Mutating a minibinder against ribosomal protein uL13

The surface this binder covers is a mostly helical face of uL13, a large ribosomal subunit protein from the Patescibacteria group. Leucines and a proline form a nonpolar patch there, bordered by arginines, lysines and asparagines, with a histidine-bearing strand to one side. The binder is 69 residues long and meets this face mainly through its first two helices.

Target sequence: MIKRKKITIDASGQVVGRLASKVAMILMGKNRPDYRPHIDTGDKVEILNIKDIRFTGKKMETKEYRHHSMHPGGLKIKVAKDIMKINPEEILLHAVARMIPKNNTRPRRLLRISFKK

Starting binder sequence: SLRKVIFILYMNMEEFNMEEFLEDVYEELEEQGEEEEVKLVEYFLSILDDGNEDSEDIVKETIRSLANQ

Modelled complex:
């Protein structure tokens, strides 16, 4: 039986990529002494103050995120600053998702990220 | 939160068999005790259970629509 801890991280003043790397390591269980590559031992992560996360350089104004729909004109592109106004959680979720192996455990690991106001 | 779950579904739904994917998500959410989120995933699973050839496309389009809110 795997007992998962909850690790709380304050996103205030942290750069997106650096925070995402830390979160990904925790979700994969690589921070635990009982880590094994075939067993999902990852912990839960609680993120505080996600709205205060930082980008490096001019990425806030230039980084693009793509969303697809089946309607005519079907690709929607959102700039990071627009996403930060609506749902900053997506910034971190997207960054962490790129750092976790694309296998059956990725969705379950991402679900262990929670956000607190 | 429902918004988090919708976005995670959106990011991953093209990578896996839809029914298997939603069942895995359901199990994780149930383990976490996230009752509202479990009901959302149960709703999608019920659409797939209808056996309609369009059911998977309906679920995908619904998830895309919700994620773009």
């Amino acid at each position: 039986m795997i007992k998962r801890k909850k690790i709380t991280i304050d996103a205030s003043g942290q750069v997106v990529g650096r925070l995402a790397s830390k979160v990904a390591m925790i979700l994969m269980g690589k921070n635990r002494p009982d880590y094994r590559p075939h067993i999902d031992t990852g912990d839960k992560v609680e993120i505080l103050n996600i709205k205060d996360i930082r980008f490096t350089g001019k990425k806030m104004e230039t980084k693009e995120y793509r969303h697809h729909s089946m309607h005519p004109g079907g690709l929607k592109i959102k700039v990071a600053k627009d996403i930060m106004k609506i749902n900053p959680e997506e910034i971190l979720l997207h960054a962490v998702a790129r750092m976790i192996p694309k296998n059956n455990t990725r969705p379950r690991r991402l679900l262990r990220i929670s956000f607190k106001k | 939160s429902l918004r988090k779950v919708i976005f995670i579904l959106y990011m991953n739904m093209e990578e896996f068999n839809m029914e298997e994917f939603l069942e895995d998500v359901y199990e994780e959410l149930e383990e976490q005790g996230e009752e509202e989120e479990v009901k959302l995933v149960e709703y999608f699973l019920s659409i797939l259970d209808d056996g309609n050839e369009d059911s998977e496309d309906i679920v995908k389009e619904t998830i895309r629509s919700l994620a773009n809110q």

Every structure here is a computer prediction, and every effect on binding is a judgment drawn from the modelled interface, with nothing measured. Each design adds one or more binder mutations to the parent, meaning the best design up to that point.

1. K4F, V5G and A67F are made together. In helix 1, the binder's Lys4 hydrogen-bonds to the backbone of the target's Leu111 and Ile113 and rests against Phe115, while Val5 grazes target Leu111. Ala67, in helix 4, only brushes the target's Lys78 and Glu90. Benchmarked against the parent, this variant ranks far lower for predicted binding, and it is dropped. The model cannot place it reliably, so its contacts are unknown. Phenylalanine cannot make lysine's side-chain hydrogen bonds, glycine tends to loosen helices, and a ring at 67 may crowd the interface. Any of these could be responsible.

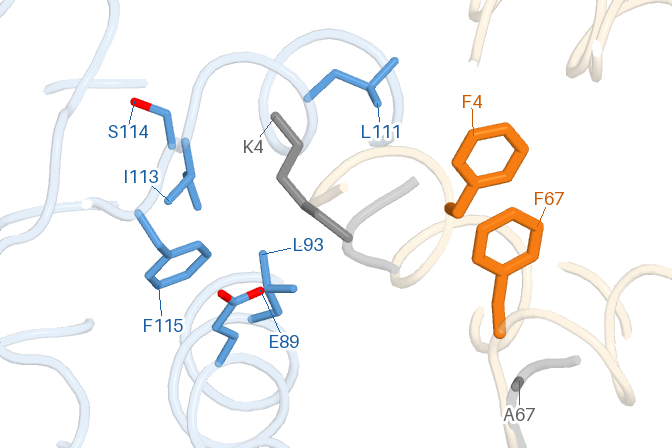
K4F and A67F, overlaid on the parent's pose near target Leu93, Leu111, Ile113 and Phe115, with old side chains gray, new ones orange and target residues blue. The close-ups each come from a single predicted structure, whose polar contacts are dashed; the text counts only contacts that most of the models share.

2. D24P replaces a helix 2 aspartate that makes only glancing contact with the target's Arg108. Introduced into the parent, it produces essentially no net change in predicted binding and is not kept. Pro24 lies against Arg108, and the binder's Ile8, Val25 and Phe16 pick up contacts with target Pro107 or Lys102. However, binder Glu31 loses its salt bridge to Arg108, and helix 4 gives up some contact with target Ser69 and Met70. The gains and losses may simply cancel.

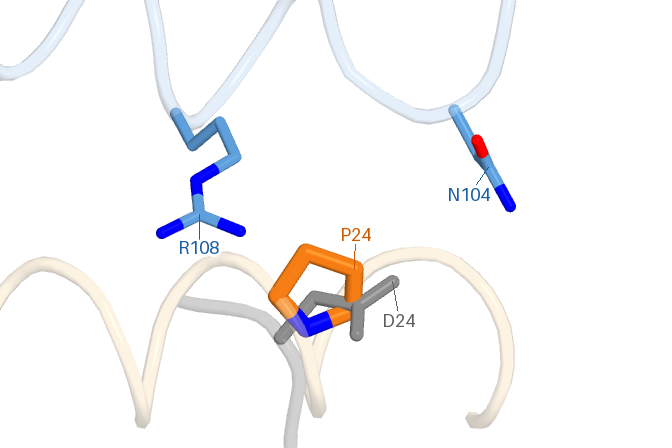
D24P beside target Asn104 and Arg108.

3. Let's talk about N12L. The binder's Asn12, in helix 1, hydrogen-bonds to the target's Arg106 and sits against Pro107. The mutation is predicted to help binding, and this design becomes the parent. Leu12 gives up the hydrogen bond but touches both Pro107 and Leu110 of the target. Next door, binder Met11 gains contact with target His94, while Asn68 in helix 4 leaves target His67. Covering nonpolar surface with a compact, helix-friendly side chain seems to be worth more here than the polar bond.

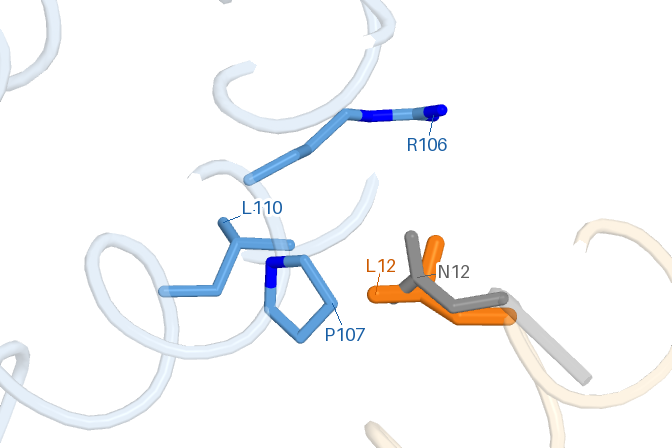
N12L among target Arg106, Pro107 and Leu110.

4. E28Q takes the charge off the binder's Glu28, a helix 2 residue that forms salt bridges with the target's Arg108 and Arg112 and also contacts Leu111. Once E28Q is introduced, the predicted interaction weakens, so the parent stays. No dependable binding geometry emerges for the variant. Because glutamine is nearly the same size and shape as glutamate, the likeliest explanation is that this arginine-rich spot needs the negative charge.

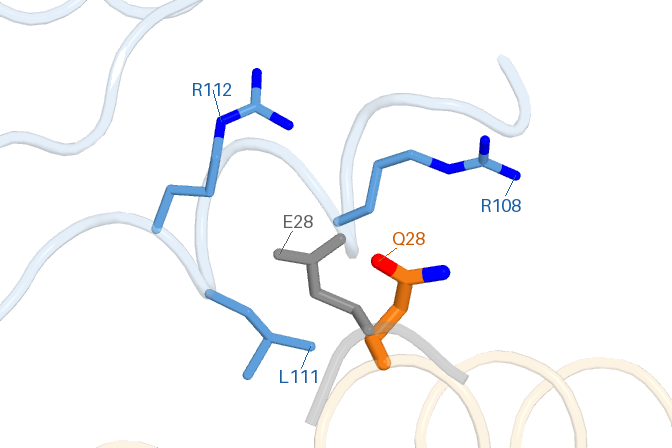
E28Q with target Arg108, Leu111 and Arg112.

5. L2I, F7Y and F21Y come as a set. The binder's Leu2 has no consistent contact with the target, Phe7 in helix 1 lies against the target's Glu90 and Leu93, and Phe21 in helix 2 meets target Pro107. Carrying these mutations, the modelled complex appears less stable than the parent's, and the set is discarded. The binder's position is too uncertain to read new contacts. Each tyrosine brings a hydroxyl toward partly nonpolar surface, which could be costly, but the three effects cannot be separated.

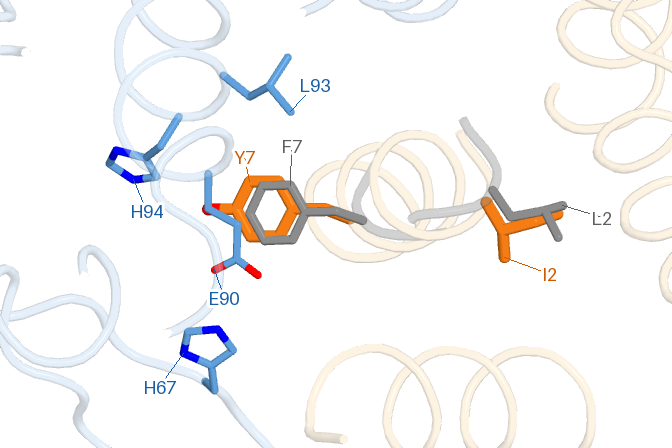
F7Y and L2I, shown with target His67, Glu90, Leu93 and His94.

6. Y10L alters a helix 1 tyrosine that leans on the target's His67 and hydrogen-bonds to the backbone of His68. With Y10L, predicted binding holds steady, and the parent keeps Tyr10. Leucine maintains the His67 contact without the hydrogen bond. Neither the ring nor its hydroxyl therefore looks essential at this position.

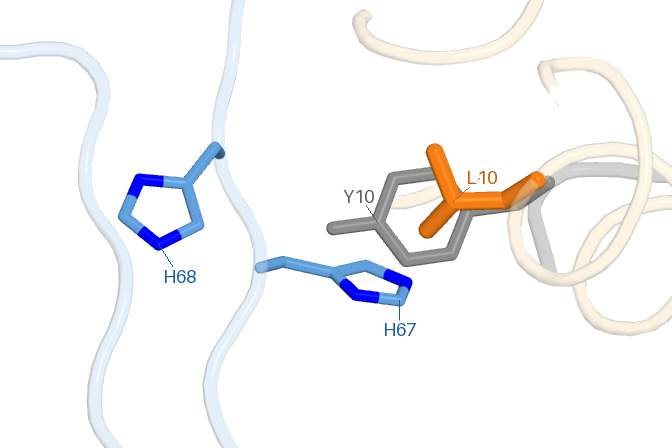
Y10L next to target His67 and His68.

7. I8S, V25L and E28F change both main helices. The binder's Ile8 nestles among the target's Leu93, Leu110 and Leu111, Val25 also touches Leu111, and Glu28 pairs with target Arg108 and Arg112. Against the parent, the variant ranks far lower for computed binding and is set aside. The prediction does not settle on a trustworthy complex. Losing the charge at 28 was already unfavorable in design 4, and a small polar serine would probably leave the leucines poorly covered. The share owed to each mutation, including V25L, is unknown.

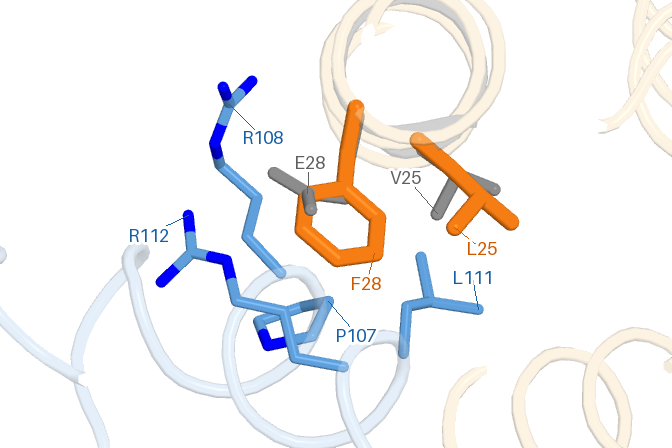
E28F and V25L, overlaid on the parent's pose near target Pro107, Arg108, Leu111 and Arg112.

8. D24S returns to the binder's Asp24, which in this parent skims the target's Asn104 and Arg108. Placed in the parent, it produces no appreciable change in expected binding and is not carried forward. Ser24 makes the same faint contacts. Since aspartate, proline and serine all fare similarly, position 24 appears to be a tolerant one, and being near an arginine does not by itself make an acid important.

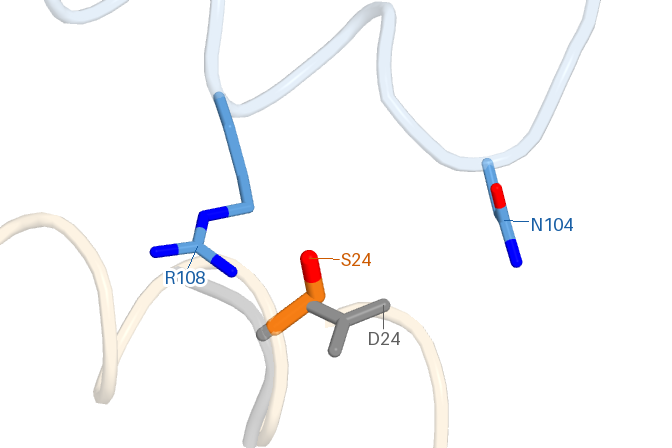
D24S alongside target Asn104 and Arg108.

9. Let's turn to E28Y, Q32K and S65I. The binder's Glu28 bridges the target's Arg108 and Arg112, Gln32 hydrogen-bonds to the backbone of target Leu111, and Ser65 in helix 4 lightly touches target Met70. Together the mutations are predicted to hurt binding badly, and the parent is retained. How this variant would dock is unresolved. It removes an acid and adds a base near a positively charged surface, a plausible reason for the loss, although no single mutation can be blamed.

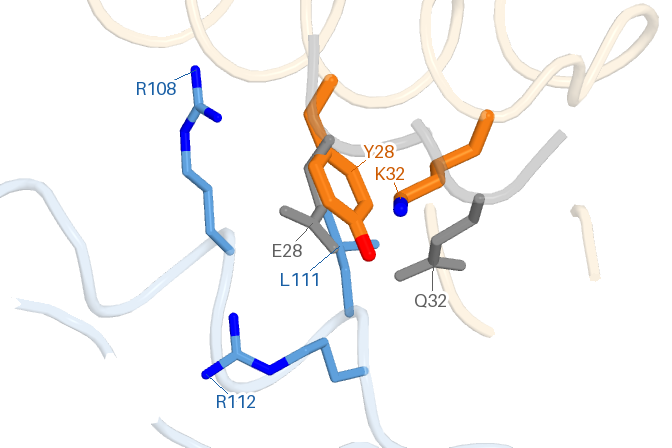
E28Y and Q32K, shown with target Arg108, Leu111 and Arg112.

10. F21L, E27Q and E61Q are combined. The binder's Phe21 contacts the target's Pro107, Glu27 forms a salt bridge with target Arg108, and Glu61 in helix 4 rests on target Met70. Once they are introduced, the predicted interaction persists at about the same strength, and the parent is unchanged. Leu21 still reaches Pro107, Gln27 only grazes Arg108, and Gln61 has no lasting target contact. Elsewhere, binder Glu15 gains contact with target Lys102, and Ile8 loses target Leu93. The charges at 27 and 61 seem dispensable, at least in this combination.

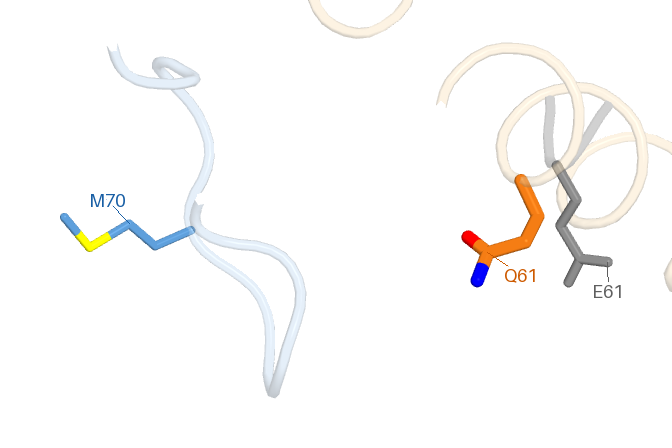
E61Q near target Met70.

11. Y10R puts a positive charge in place of the binder's Tyr10, which contacts the target's His67 and bonds to the His68 backbone. Carrying Y10R, the modelled complex appears about as stable as the parent's, and the mutation is not adopted. Arg10 keeps the His67 contact, while the hydrogen bond disappears and binder Met11 slips off target Leu93 and His94. Tyrosine, leucine and arginine all reach His67, which suggests that a reasonably long side chain is enough here.

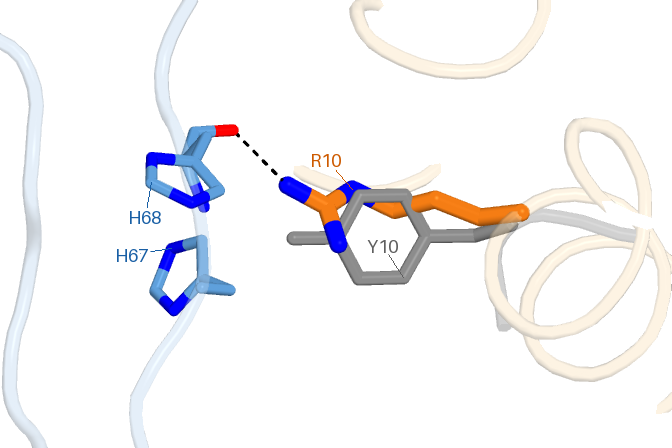
Y10R beside target His67 and His68.

12. F16Y adds a hydroxyl to the binder's Phe16, which sits in the loop between helices 1 and 2 and touches the target's Pro107. With F16Y, predicted binding improves greatly, and this design becomes the parent. Tyr16 keeps the Pro107 contact, reaches target Lys102 and hydrogen-bonds to the backbone of target Asn103. Neighboring binder Glu15 also gains contact with Lys102, including a hydrogen bond involving backbone. Tyrosine probably suits this boundary between nonpolar and polar surface because its ring covers the proline while its hydroxyl finds a partner in the target's loop.

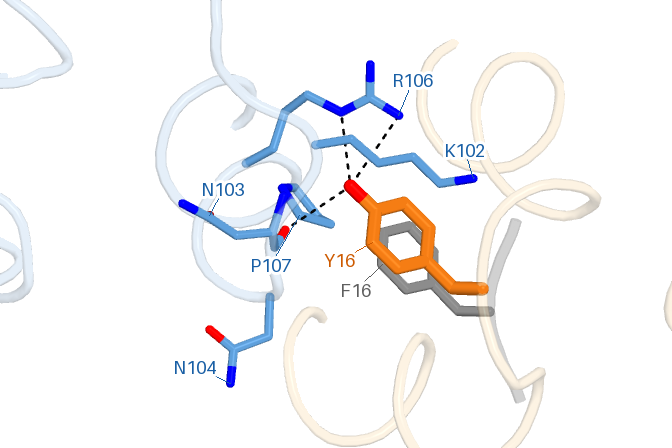
F16Y among target Lys102, Asn103, Asn104, Arg106 and Pro107.

13. E27D, E31G and Q32Y all fall in helix 2. The binder's Glu27 and Glu31 each form a salt bridge with the target's Arg108, and Gln32 bonds to the backbone of target Leu111. Compared with the parent, the variant ranks far lower for predicted binding and is dropped. Asp27 and Gly31 make no regular contact with the target, and Tyr32 trades the hydrogen bond for contact with target Lys44. Binder Tyr16 gains contact with target Asn103, but Asp24 leaves Arg108, and Glu28 loses both its Arg108 salt bridge and its close packing with target Arg112. The likely cost is this collective retreat from the arginines, perhaps compounded by glycine in the helix.

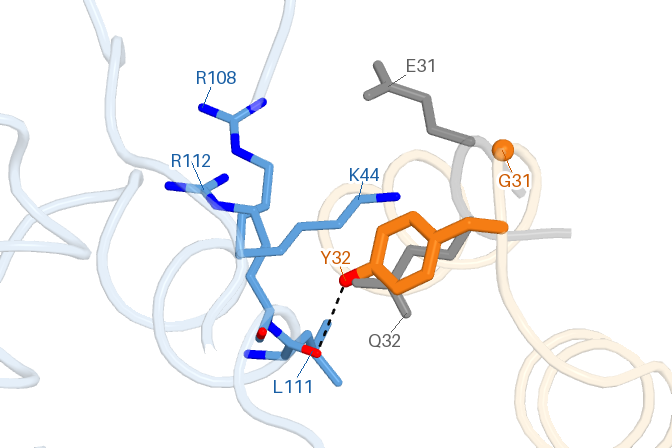
Q32Y and E31G, shown with target Lys44, Arg108, Leu111 and Arg112.

14. E31R reverses the charge of the binder's Glu31, a salt-bridge partner of the target's Arg108. Introduced into the parent, it produces a loss in predicted binding, so Glu31 stays. Arg31 finds no stable partner on the target. As in design 13, binder Asp24 leaves Arg108, and Glu28 loses its Arg108 bridge and its packing with target Arg112. Design 2 lost the Glu31 bridge without a net penalty, so the problem may be this wider disruption, with charge repulsion adding to it here.

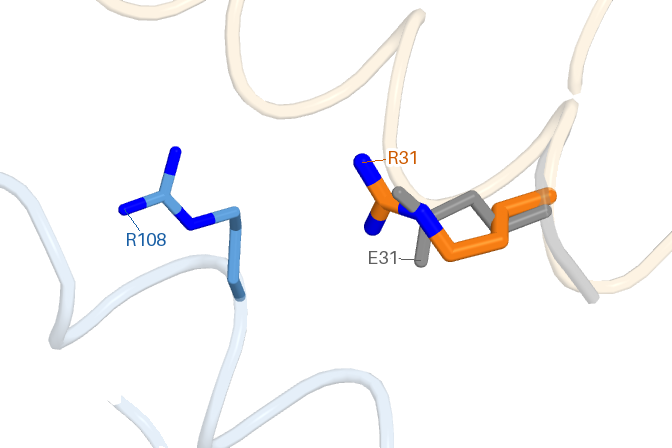
E31R near target Arg108.

15. Let's consider M18L, F21L and E27Q, all in helix 2. The binder's Met18 has no persistent target contact, Phe21 meets the target's Pro107, and Glu27 pairs with target Arg108. The set is predicted to help binding, and this design becomes the parent. Leu18 remains off the interface, Leu21 preserves the Pro107 contact, and Gln27 merely brushes Arg108. These contacts do not explain the gain. F21L and E27Q also appeared in the neutral design 10, but that design included E61Q and lacked Tyr16, so M18L cannot be given the credit alone.

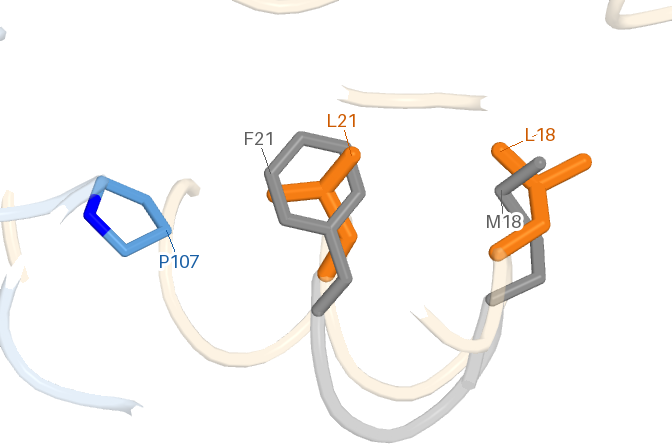
F21L and M18L, shown with target Pro107.

16. L12Y enlarges the binder's Leu12, which in this parent rests against the target's Pro107. Once L12Y is introduced, the predicted interaction weakens sharply, and Leu12 is retained. Tyr12 hydrogen-bonds to target Arg106 and touches Pro107 and Leu110, and binder Ile8 gains contact with Pro107. However, binder Met11 loses its contacts with target Leu93, His94 and Ala97. The bulky ring probably pries its neighbor off the target. Both asparagine and tyrosine bond to Arg106, yet leucine is predicted to outperform them, so fit appears to matter more than that bond.

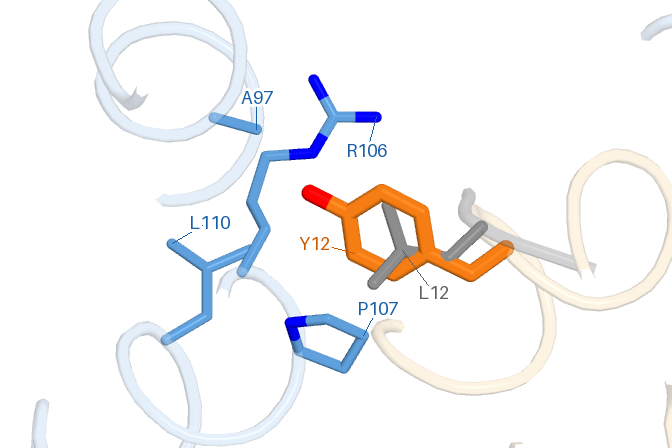
L12Y among target Ala97, Arg106, Pro107 and Leu110.

The best design overall is design 15, which carries N12L, F16Y, M18L, F21L and E27Q. Its interface is modelled with confidence, and it is predicted to bind far better than the starting binder.

Final binder sequence: SLRKVIFILYMLMEEYNLEELLEDVYQELEEQGEEEEVKLVEYFLSILDDGNEDSEDIVKETIRSLANQ

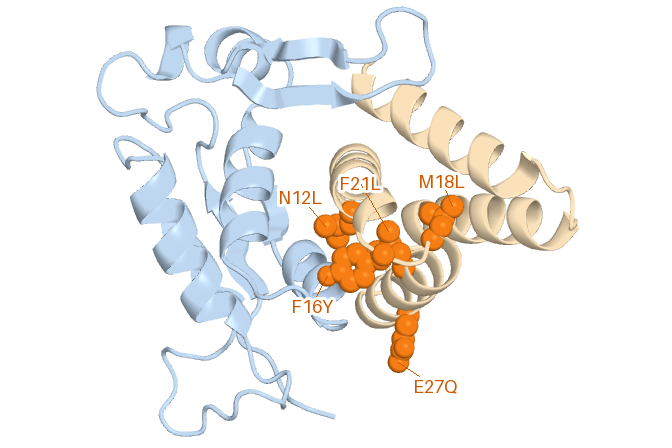
The whole final complex, with the target pale blue, the binder pale orange and the side chains that differ from the start shown as orange spheres.

The predictions favor a binder that covers the target's nonpolar patch closely. Binder Phe7, Ile8 and Met11 lie over target Leu93, Ala97, Leu110 and Leu111, while Leu12 and Leu21 meet Pro107, and Val25 and Leu29 meet Leu111. Most of these were never changed alone, so their roles rest mainly on the modelled contacts. Position 12 has the clearest preference, for a medium-sized nonpolar side chain over a small polar or bulky aromatic one.

Around the patch, the predictions favor well-placed polar groups. Tyrosine at binder position 16 both covers target Pro107 and bonds to the Asn103 backbone. Glutamates at 28 and 31 pair with the target's Arg108, with Glu28 also reaching Arg112, and Glu15 pairs with target Lys102 and Arg106. Binder Lys4 and Gln32 bond to the target backbone around Leu111 and are sensible to keep, though they were changed only in combinations. Binder positions 10 and 24 accept varied side chains, and 27 can do without its charge. The changes the predictions argue against most directly are neutralizing Glu28, putting a positive charge at 31, and adding bulk at 12 that costs Met11 its contacts.